# Shaping a nanobody against a GPW/gp25 family protein

The target was a GPW/gp25 family protein from Piscirickettsiaceae, and the binder was a 116-residue nanobody. Every structure and binding outcome here is a prediction from a modeled interface, and none was measured.

Target sequence: MNRTTGKVLSGIDHLRQRIADVLTTPMGTRVMRRDYGSRVFELIDNPMNERFKVEITMAVYEAFKSPVNGLYDLTLISVSVTANTSGQSFIDIEGKYVPTGEMLKLEQIAL

Starting nanobody: EVQLVESGGGLVQAGGSLRLFCAASGFTLSDYYVAWLRQAPGKRREWVALITDDGFKIYADSVKDRFTISRDNAKNTVSLQMNSLKPEDTAIYFCARFNSGEPPLWGQGTQVTVSS

Computed backbone of the complex, before any changes:
């Protein structure tokens, strides 16, 4: 949420935070929602080669597809996985924001 | 016998188009995620596009808007339409079958060469 402006960006900022929470939560770790989360966390410690980028992309898609994760307000269009020189992994997501129909690009979601 | 065979590679001028095919034998390709990856000489293999078992398509940033992955379940194939080709697209292109918890099954690759 952008507290300085108080504008509609709060909805998009909340979406970004929900996506990050799902992707960084290993499945089976929540007491009441054991199928909440993703398997992305299991993959990020592997060498960041292109095979594992495909597998992370699959895991992101599966997380969006799972209704328990509640990511229904964005229709996923593309996923990009990158790493910086220090080895930190990031996801760029492009999708259609369902409430408005607008195309969104959510960049640099830290894993 | 379980295998993937790529075809459709060749020499094409920059700005041109080429369509690659990935044919599966010994299994039903529509049950799997299928990816295209490519490897230029002296470079690491780079993922290009992914199609899920339910038909969702995901692209690497470097090729989105130029490449289209498609599935033809009746022919047990996946294809890659490559438009607006550039010399940097020159590579051996591989298709691969992906499934969660399994190692990928790789095809043998097909050469694409883009001349300026």
């Amino acid at each position: 949420m952008n507290r300085t402006t108080g504008k509609v960006l709060s909805g998009i900022d909340h979406l970004r935070q929900r996506i990050a929470d799902v992707l960084t939560t290993p499945m089976g770790t929540r007491v009441m929602r054991r199928d909440y989360g993703s398997r992305v966390f299991e993959l990020i410690d592997n060498p960041m080669n292109e095979r594992f980028k495909v597998e992370i992309t699959m895991a992101v898609y599966e997380a969006f597809k799972s209704p328990v994760n509640g990511l229904y307000d964005l229709t996923l269009i593309s996923v990009s996985v990158t790493a910086n020189t220090s080895g930190q992994s990031f996801i760029d997501i492009e999708g259609k924001y369902v409430p408005t129909g607008e195309m969104l690009k959510l960049e640099q979601i830290a894993l | 016998e379980v295998q993937l065979v790529e075809s459709g590679g060749g020499l094409v001028q920059a700005g041109g188009s080429l369509r690659l095919f990935c044919a599966a034998s010994g299994f039903t390709l529509s049950d799997y995620y299928v990816a295209w990856l490519r490897q230029a000489p002296g470079k690491r293999r780079e993922w290009v596009a992914l199609i899920t078992d339910d038909g969702f398509k995901i692209y690497a940033d470097s090729v989105k808007d130029r490449f289209t992955i498609s599935r033809d379940n009746a022919k047990n194939t996946v294809s890659l339409q490559m438009n607006s080709l550039k010399p940097e697209d020159t590579a051996i292109y591989f298709c691969a079958r992906f499934n969660s918890g399994e190692p990928p099954l790789w095809g043998q690759g097909t050469q694409v060469t883009v001349s300026s």

Residues are numbered sequentially along each chain, without an antibody numbering scheme. The starting design lay across a helical face of the target and reached onto a neighboring strand. From CDR1, Y33 rested on the target's M58 and Y61. CDR2 gathered around the target's T57, Y61, K65 and strand residues L76 to S78, while CDR3 met R39 and the stretch from R51 to M58. The framework joined in too, with W47 against the target's E50 and V54, and K64 forming a salt bridge with its E94.

Each round made one or more swaps in the working design, meaning the best so far, and was judged against it.

1. The first swap was F98K in CDR3, where the phenylalanine lay against the target's R51, V54, E55 and M58. Carrying F98K, the binder was predicted to bind worse than the working design. No reliable pose emerged. Lysine probably made a poor substitute for a flat, greasy ring beside V54 and M58.

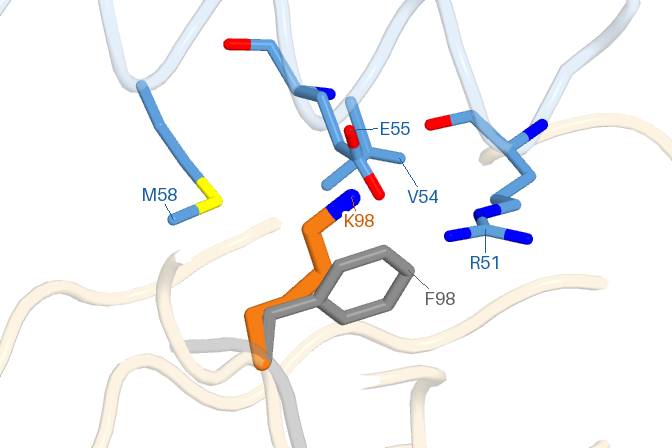
F98K, overlaid on the earlier pose near the target's R51, V54, E55 and M58, with the old side chain in gray, the new one in orange and target residues in blue. Dashes in these pictures mark polar contacts in a single prediction; the text counts only contacts that most of the models share.

2. Next came Y33L in CDR1, replacing a tyrosine that touched the target's M58 and Y61 and hydrogen-bonded to E62. The Y33L variant looked like a far worse binder in the model, which could not place it with confidence. Leucine lacks both the ring and the hydroxyl, but without a pose the cause remained uncertain.

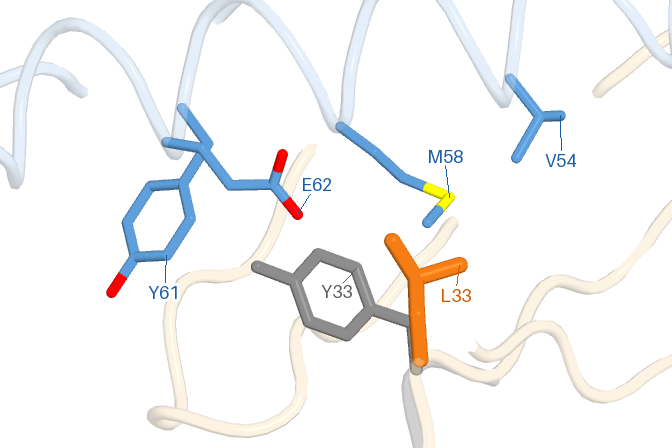
Y33L, overlaid on the earlier pose, with the target's V54, M58, Y61 and E62.

3. L50Q changed a CDR2 leucine that leaned on the target's T57. Predicted binding with L50Q worsened sharply, and there was no trustworthy pose to inspect. A plausible reading is that this spot suits a nonpolar side chain, since a buried amide needs hydrogen-bond partners.

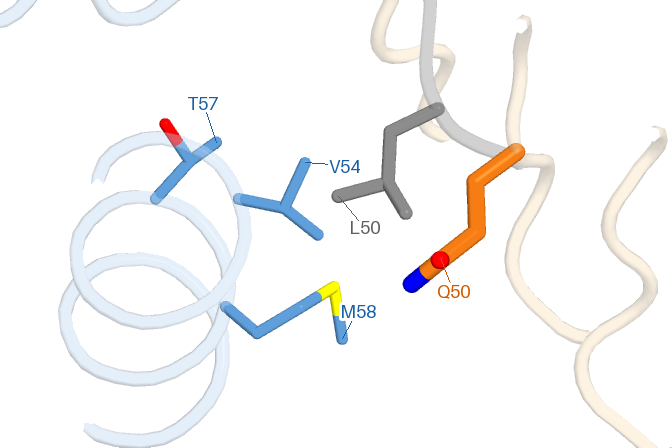
L50Q beside the target's V54, T57 and M58.

4. This round combined Y33R, I58W and S100D. Y33 had met the target's M58, Y61 and E62, I58 had touched T57 and S78, and S100 had hydrogen-bonded to R39. What the trio did, basically, was cut predicted binding by a large margin. The pose was uncertain, and no single swap could be blamed.

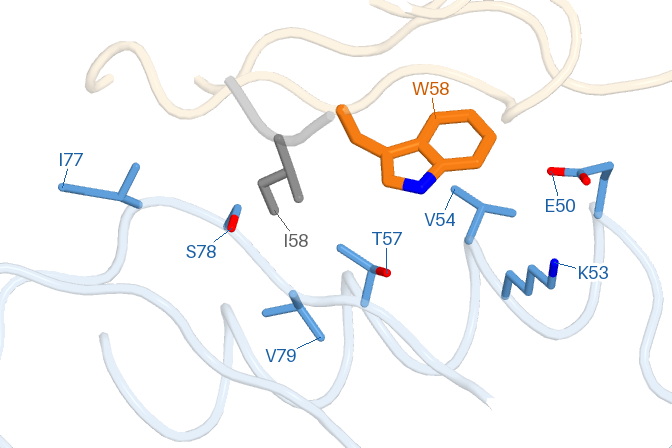
I58W among target residues including K53, V54, T57, S78 and V79.

5. F98E put an acid in place of the ring that covered the target's R51, V54, E55 and M58. In this model, F98E appeared to leave the binder worse at binding the target. The pose changed, and the glutamate made no lasting contact. With both charges having fared poorly, this position probably needed hydrophobic surface.

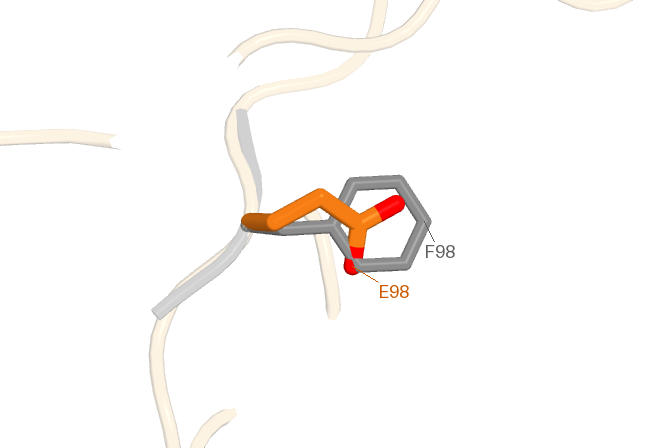
F98E, with the earlier binder overlaid on the variant's pose.

6. F56W in CDR2 came paired with P103D in CDR3. F56 sat against the target's Y61, L76 and I77, while P103 only grazed R51. Carrying both, the binder was predicted to bind better, and it became the working design. W56 kept the old contacts, added T57 and hydrogen-bonded to the backbone of L76, something phenylalanine's ring cannot do. D103 formed a salt bridge with R51. Either swap, or both, could account for the gain.

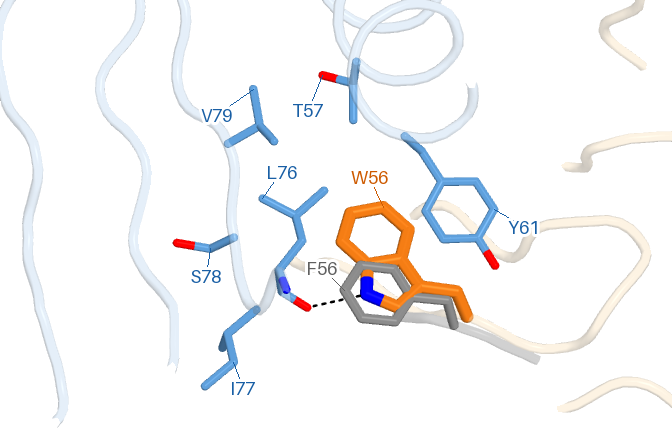
F56W with the target's T57, Y61 and strand residues L76 to V79.

7. Y33L was tried on the new working design, where the tyrosine touched the target's M58, Y61 and E62 and hydrogen-bonded to E62. The variant looked like neither a better nor a worse binder in the model, and was not kept. L33 reached only M58, and the binder's I58 lost touch with T57 and V79. The contacts did not explain why this was so much milder than round 2, though W56 and D103 may have steadied the interface.

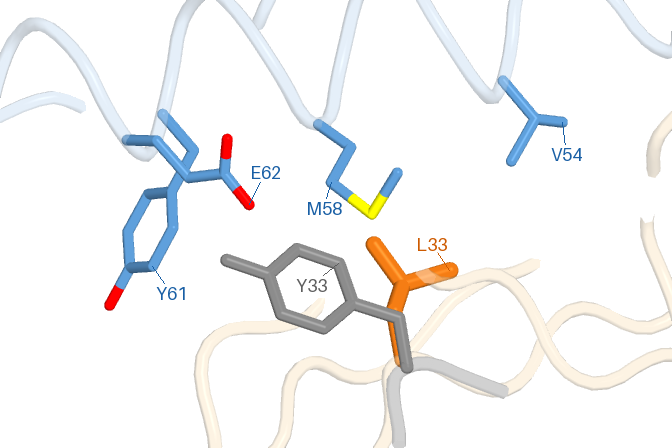
Y33L near the target's V54, M58, Y61 and E62.

8. N99S shortened a CDR3 residue that only brushed the target's M58. Predicted binding with N99S held, and the working design kept its asparagine. The serine was just as marginal a contact, suggesting that neither side chain did much at the interface.

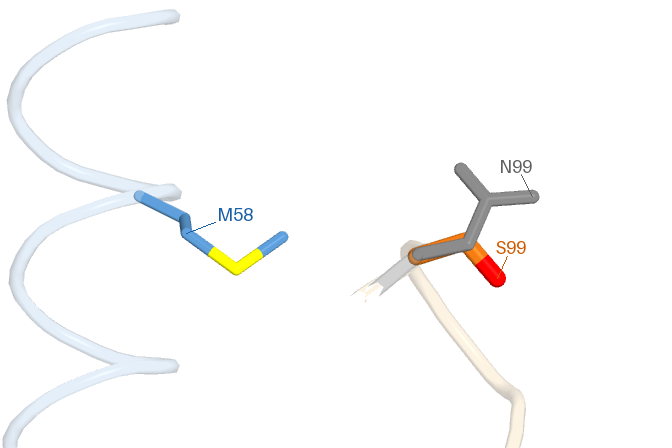
N99S beside the target's M58.

9. Y33W enlarged the ring that met the target's M58, Y61 and E62. What Y33W did, basically, was reduce predicted binding. The tryptophan lay against T57, M58 and Y61 but lost E62. That loss alone was a weak explanation, since leucine had also given up E62 in round 7. The larger ring may have fitted awkwardly among these neighbors.

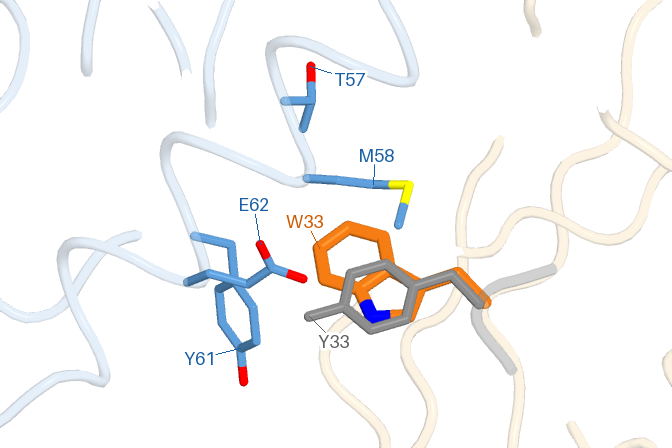
Y33W with the target's T57, M58, Y61 and E62.

10. S100W replaced the small CDR3 serine that hydrogen-bonded to the target's R39. In this model, S100W appeared to leave the binder better at binding the target, and it was carried forward. The tryptophan spread across R39, L43, M58, A59 and E62 and hydrogen-bonded to E62, although the binder's E46 lost contact with the target's E50. The likely benefit was covering a largely nonpolar patch that serine could not reach, while supplying a polar partner at its rim.

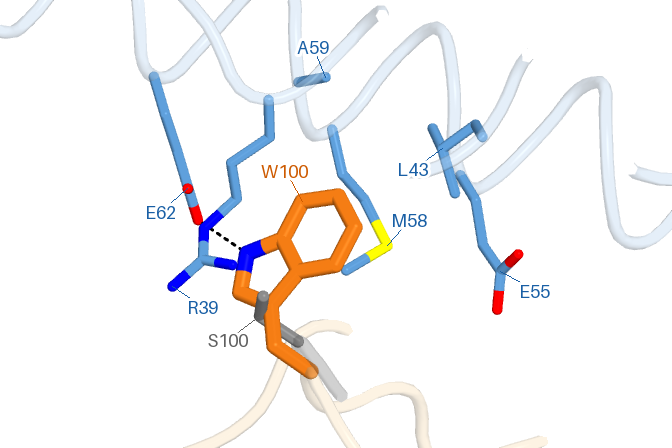
S100W among the target's R39, L43, E55, M58, A59 and E62.

11. W56F, W100D and P104M went in together. W56 had bridged the target's helix and strand, W100 had covered the patch around L43 and A59, and P104 had rested on R51. Carrying these swaps, the binder was predicted to bind far worse. No dependable pose was found. Removing both tryptophans was a likely cause, though P104M could also have contributed.

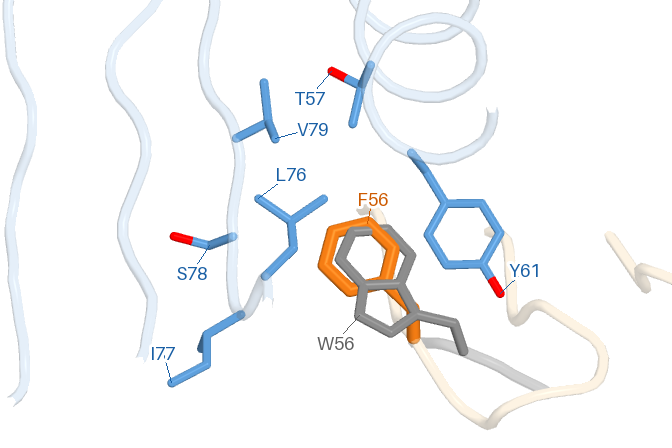
W56F with the target's T57, Y61 and L76 to V79.

12. Y33W was tested with W100 now present, again replacing the tyrosine's contacts with the target's M58, Y61 and E62. The Y33W variant looked like a worse binder in the model. As in round 9, it touched T57, M58 and Y61 and missed E62, so W100 did not seem to change how the ring fitted.

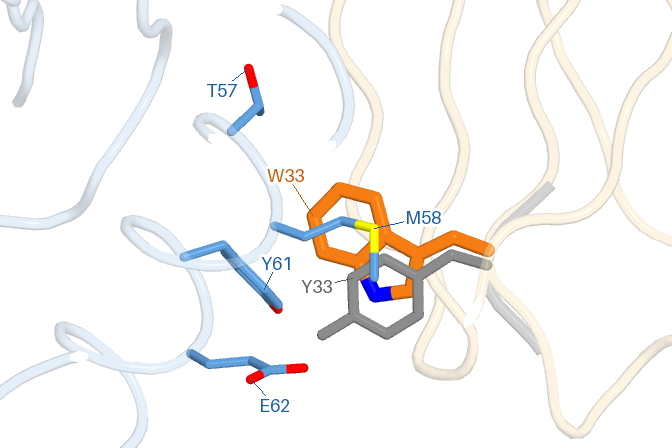
Y33W alongside the target's T57, M58, Y61 and E62.

13. Here Y33W was joined by T52S and I58N in CDR2. Y33 still met the target's M58, Y61 and E62, T52 touched Y61, and I58 lay on T57, S78 and V79. Predicted binding with the three swaps improved, and all entered the working design. This time W33 hydrogen-bonded to E62 while resting on M58 and Y61. S52 kept Y61, and N58 touched T57 and hydrogen-bonded to the backbone of V79. Elsewhere, D54 settled against the target's K65, W56 reached V79, and E102 made a backbone hydrogen bond with R51. The CDR2 changes may have let the tryptophan sit differently, but the credit belonged to the combination.

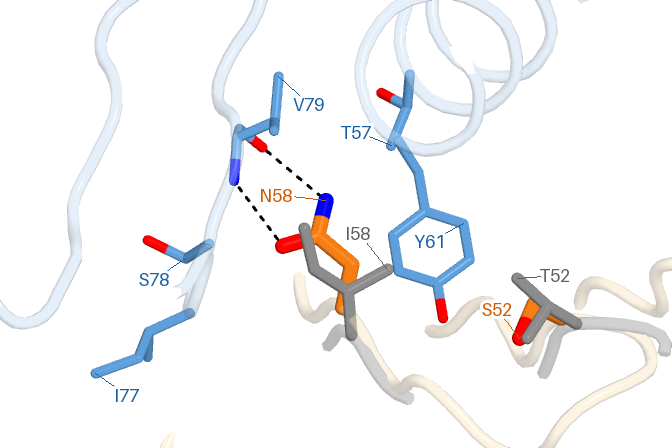
I58N and T52S near the target's T57, Y61, I77, S78 and V79.

14. This round tried W56F, N58T and W100S. W56 and N58 had hydrogen-bonded to the target's backbone at L76 and V79, and W100 had stretched from R39 to E62. What these swaps did, basically, was reduce predicted binding greatly. T58 kept the V79 bond, but F56 lost the one to L76, both left T57, and S100 held only R39. The W33 bond to E62 and the E102 bond to R51 also vanished. As in round 11, losing the tryptophans at 56 and 100 probably mattered.

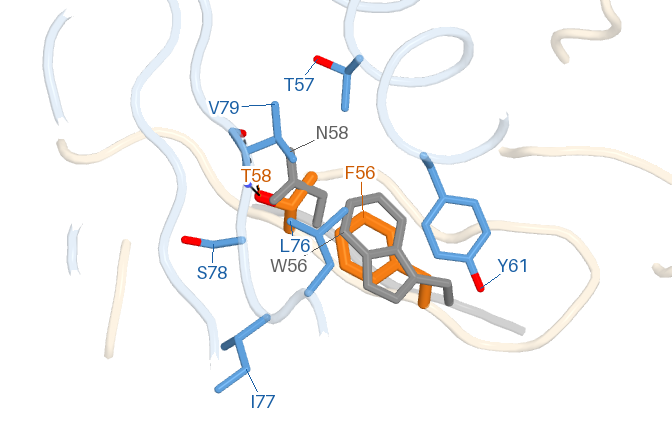
W56F and N58T with the target's T57, Y61 and L76 to V79.

15. S52G and W56R replaced a serine touching the target's Y61 and the tryptophan spanning T57, Y61, L76, I77 and V79. In this model, the pair appeared to leave the binder worse at binding the target. G52 made no stable contact. R56 left the strand for Y61, hydrogen-bonding to its backbone but ending up near the like-charged K65. The binder's K57 and N58 gained bonds to Y61, while D54 lost Y61 and W33 lost its bond to E62. Charge repulsion and the uncovered strand may have outweighed the new bonds.

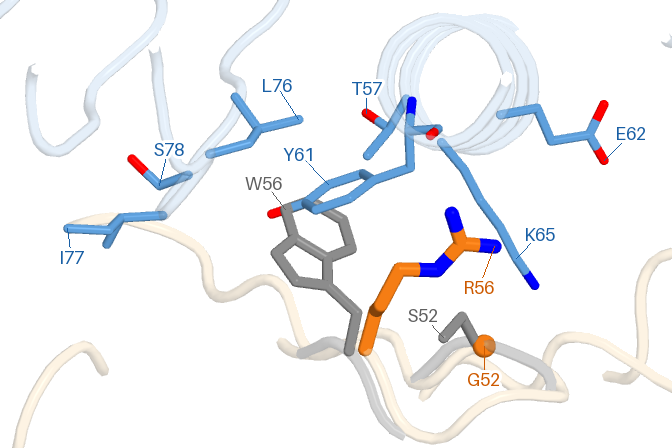
W56R and S52G among target residues including Y61, E62, K65, L76 and I77.

16. L50M was paired with N58W. L50 sat on the target's V54 and T57, while N58 touched T57 and bonded to the V79 backbone. Carrying both, the binder was predicted to bind worse. M50 kept leucine's contacts, but W58 touched only S78. W33 lost its bond to E62, W47 its backbone bond to E50, and W56 its contact with V79. Bulk at 58 was the likelier culprit, though it was not tested alone.

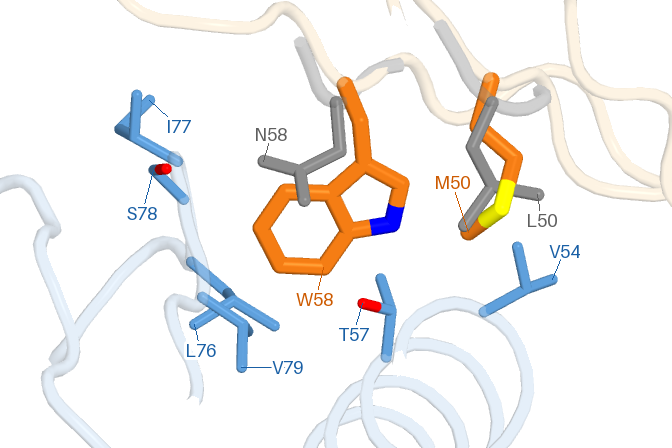
N58W and L50M near the target's V54, T57 and L76 to V79.

The best design overall came from round 13 and carried Y33W, T52S, F56W, I58N, S100W and P103D. It had a confidently modeled interface and was predicted to bind far better than the start.

Final nanobody: EVQLVESGGGLVQAGGSLRLFCAASGFTLSDYWVAWLRQAPGKRREWVALISDDGWKNYADSVKDRFTISRDNAKNTVSLQMNSLKPEDTAIYFCARFNWGEDPLWGQGTQVTVSS

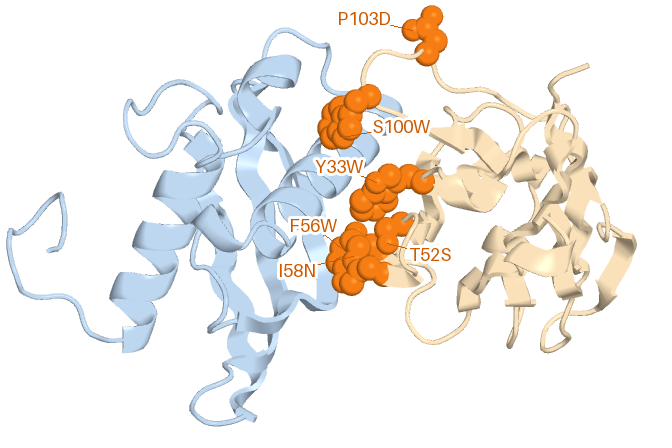
The whole final complex, with the target in pale blue, the binder in pale orange and side chains that differ from the start as orange spheres.

Against this target, the predictions favor aromatic coverage of the helical face, with polar partners around it. On the binder, that means phenylalanine at 98 over the target's V54 and M58, a nonpolar residue at 50 against V54 and T57, and tryptophan at 100 covering L43, M58 and A59 while bonding to E62. Along the target's strand, they favor tryptophan at 56 and a compact polar residue at 58, which bond to the backbone at L76 and V79. The binder's D54, D103 and K64 complement the target's K65, R51 and E94.

Position 33 depends on its neighbors: tryptophan was favored over tyrosine only alongside S52 and N58. The predictions argue against charge at 98 and glutamine at 50. Less directly, since these came in combinations, they also discourage arginine at 56, a bulky ring at 58, and giving up the tryptophans at 56 and 100.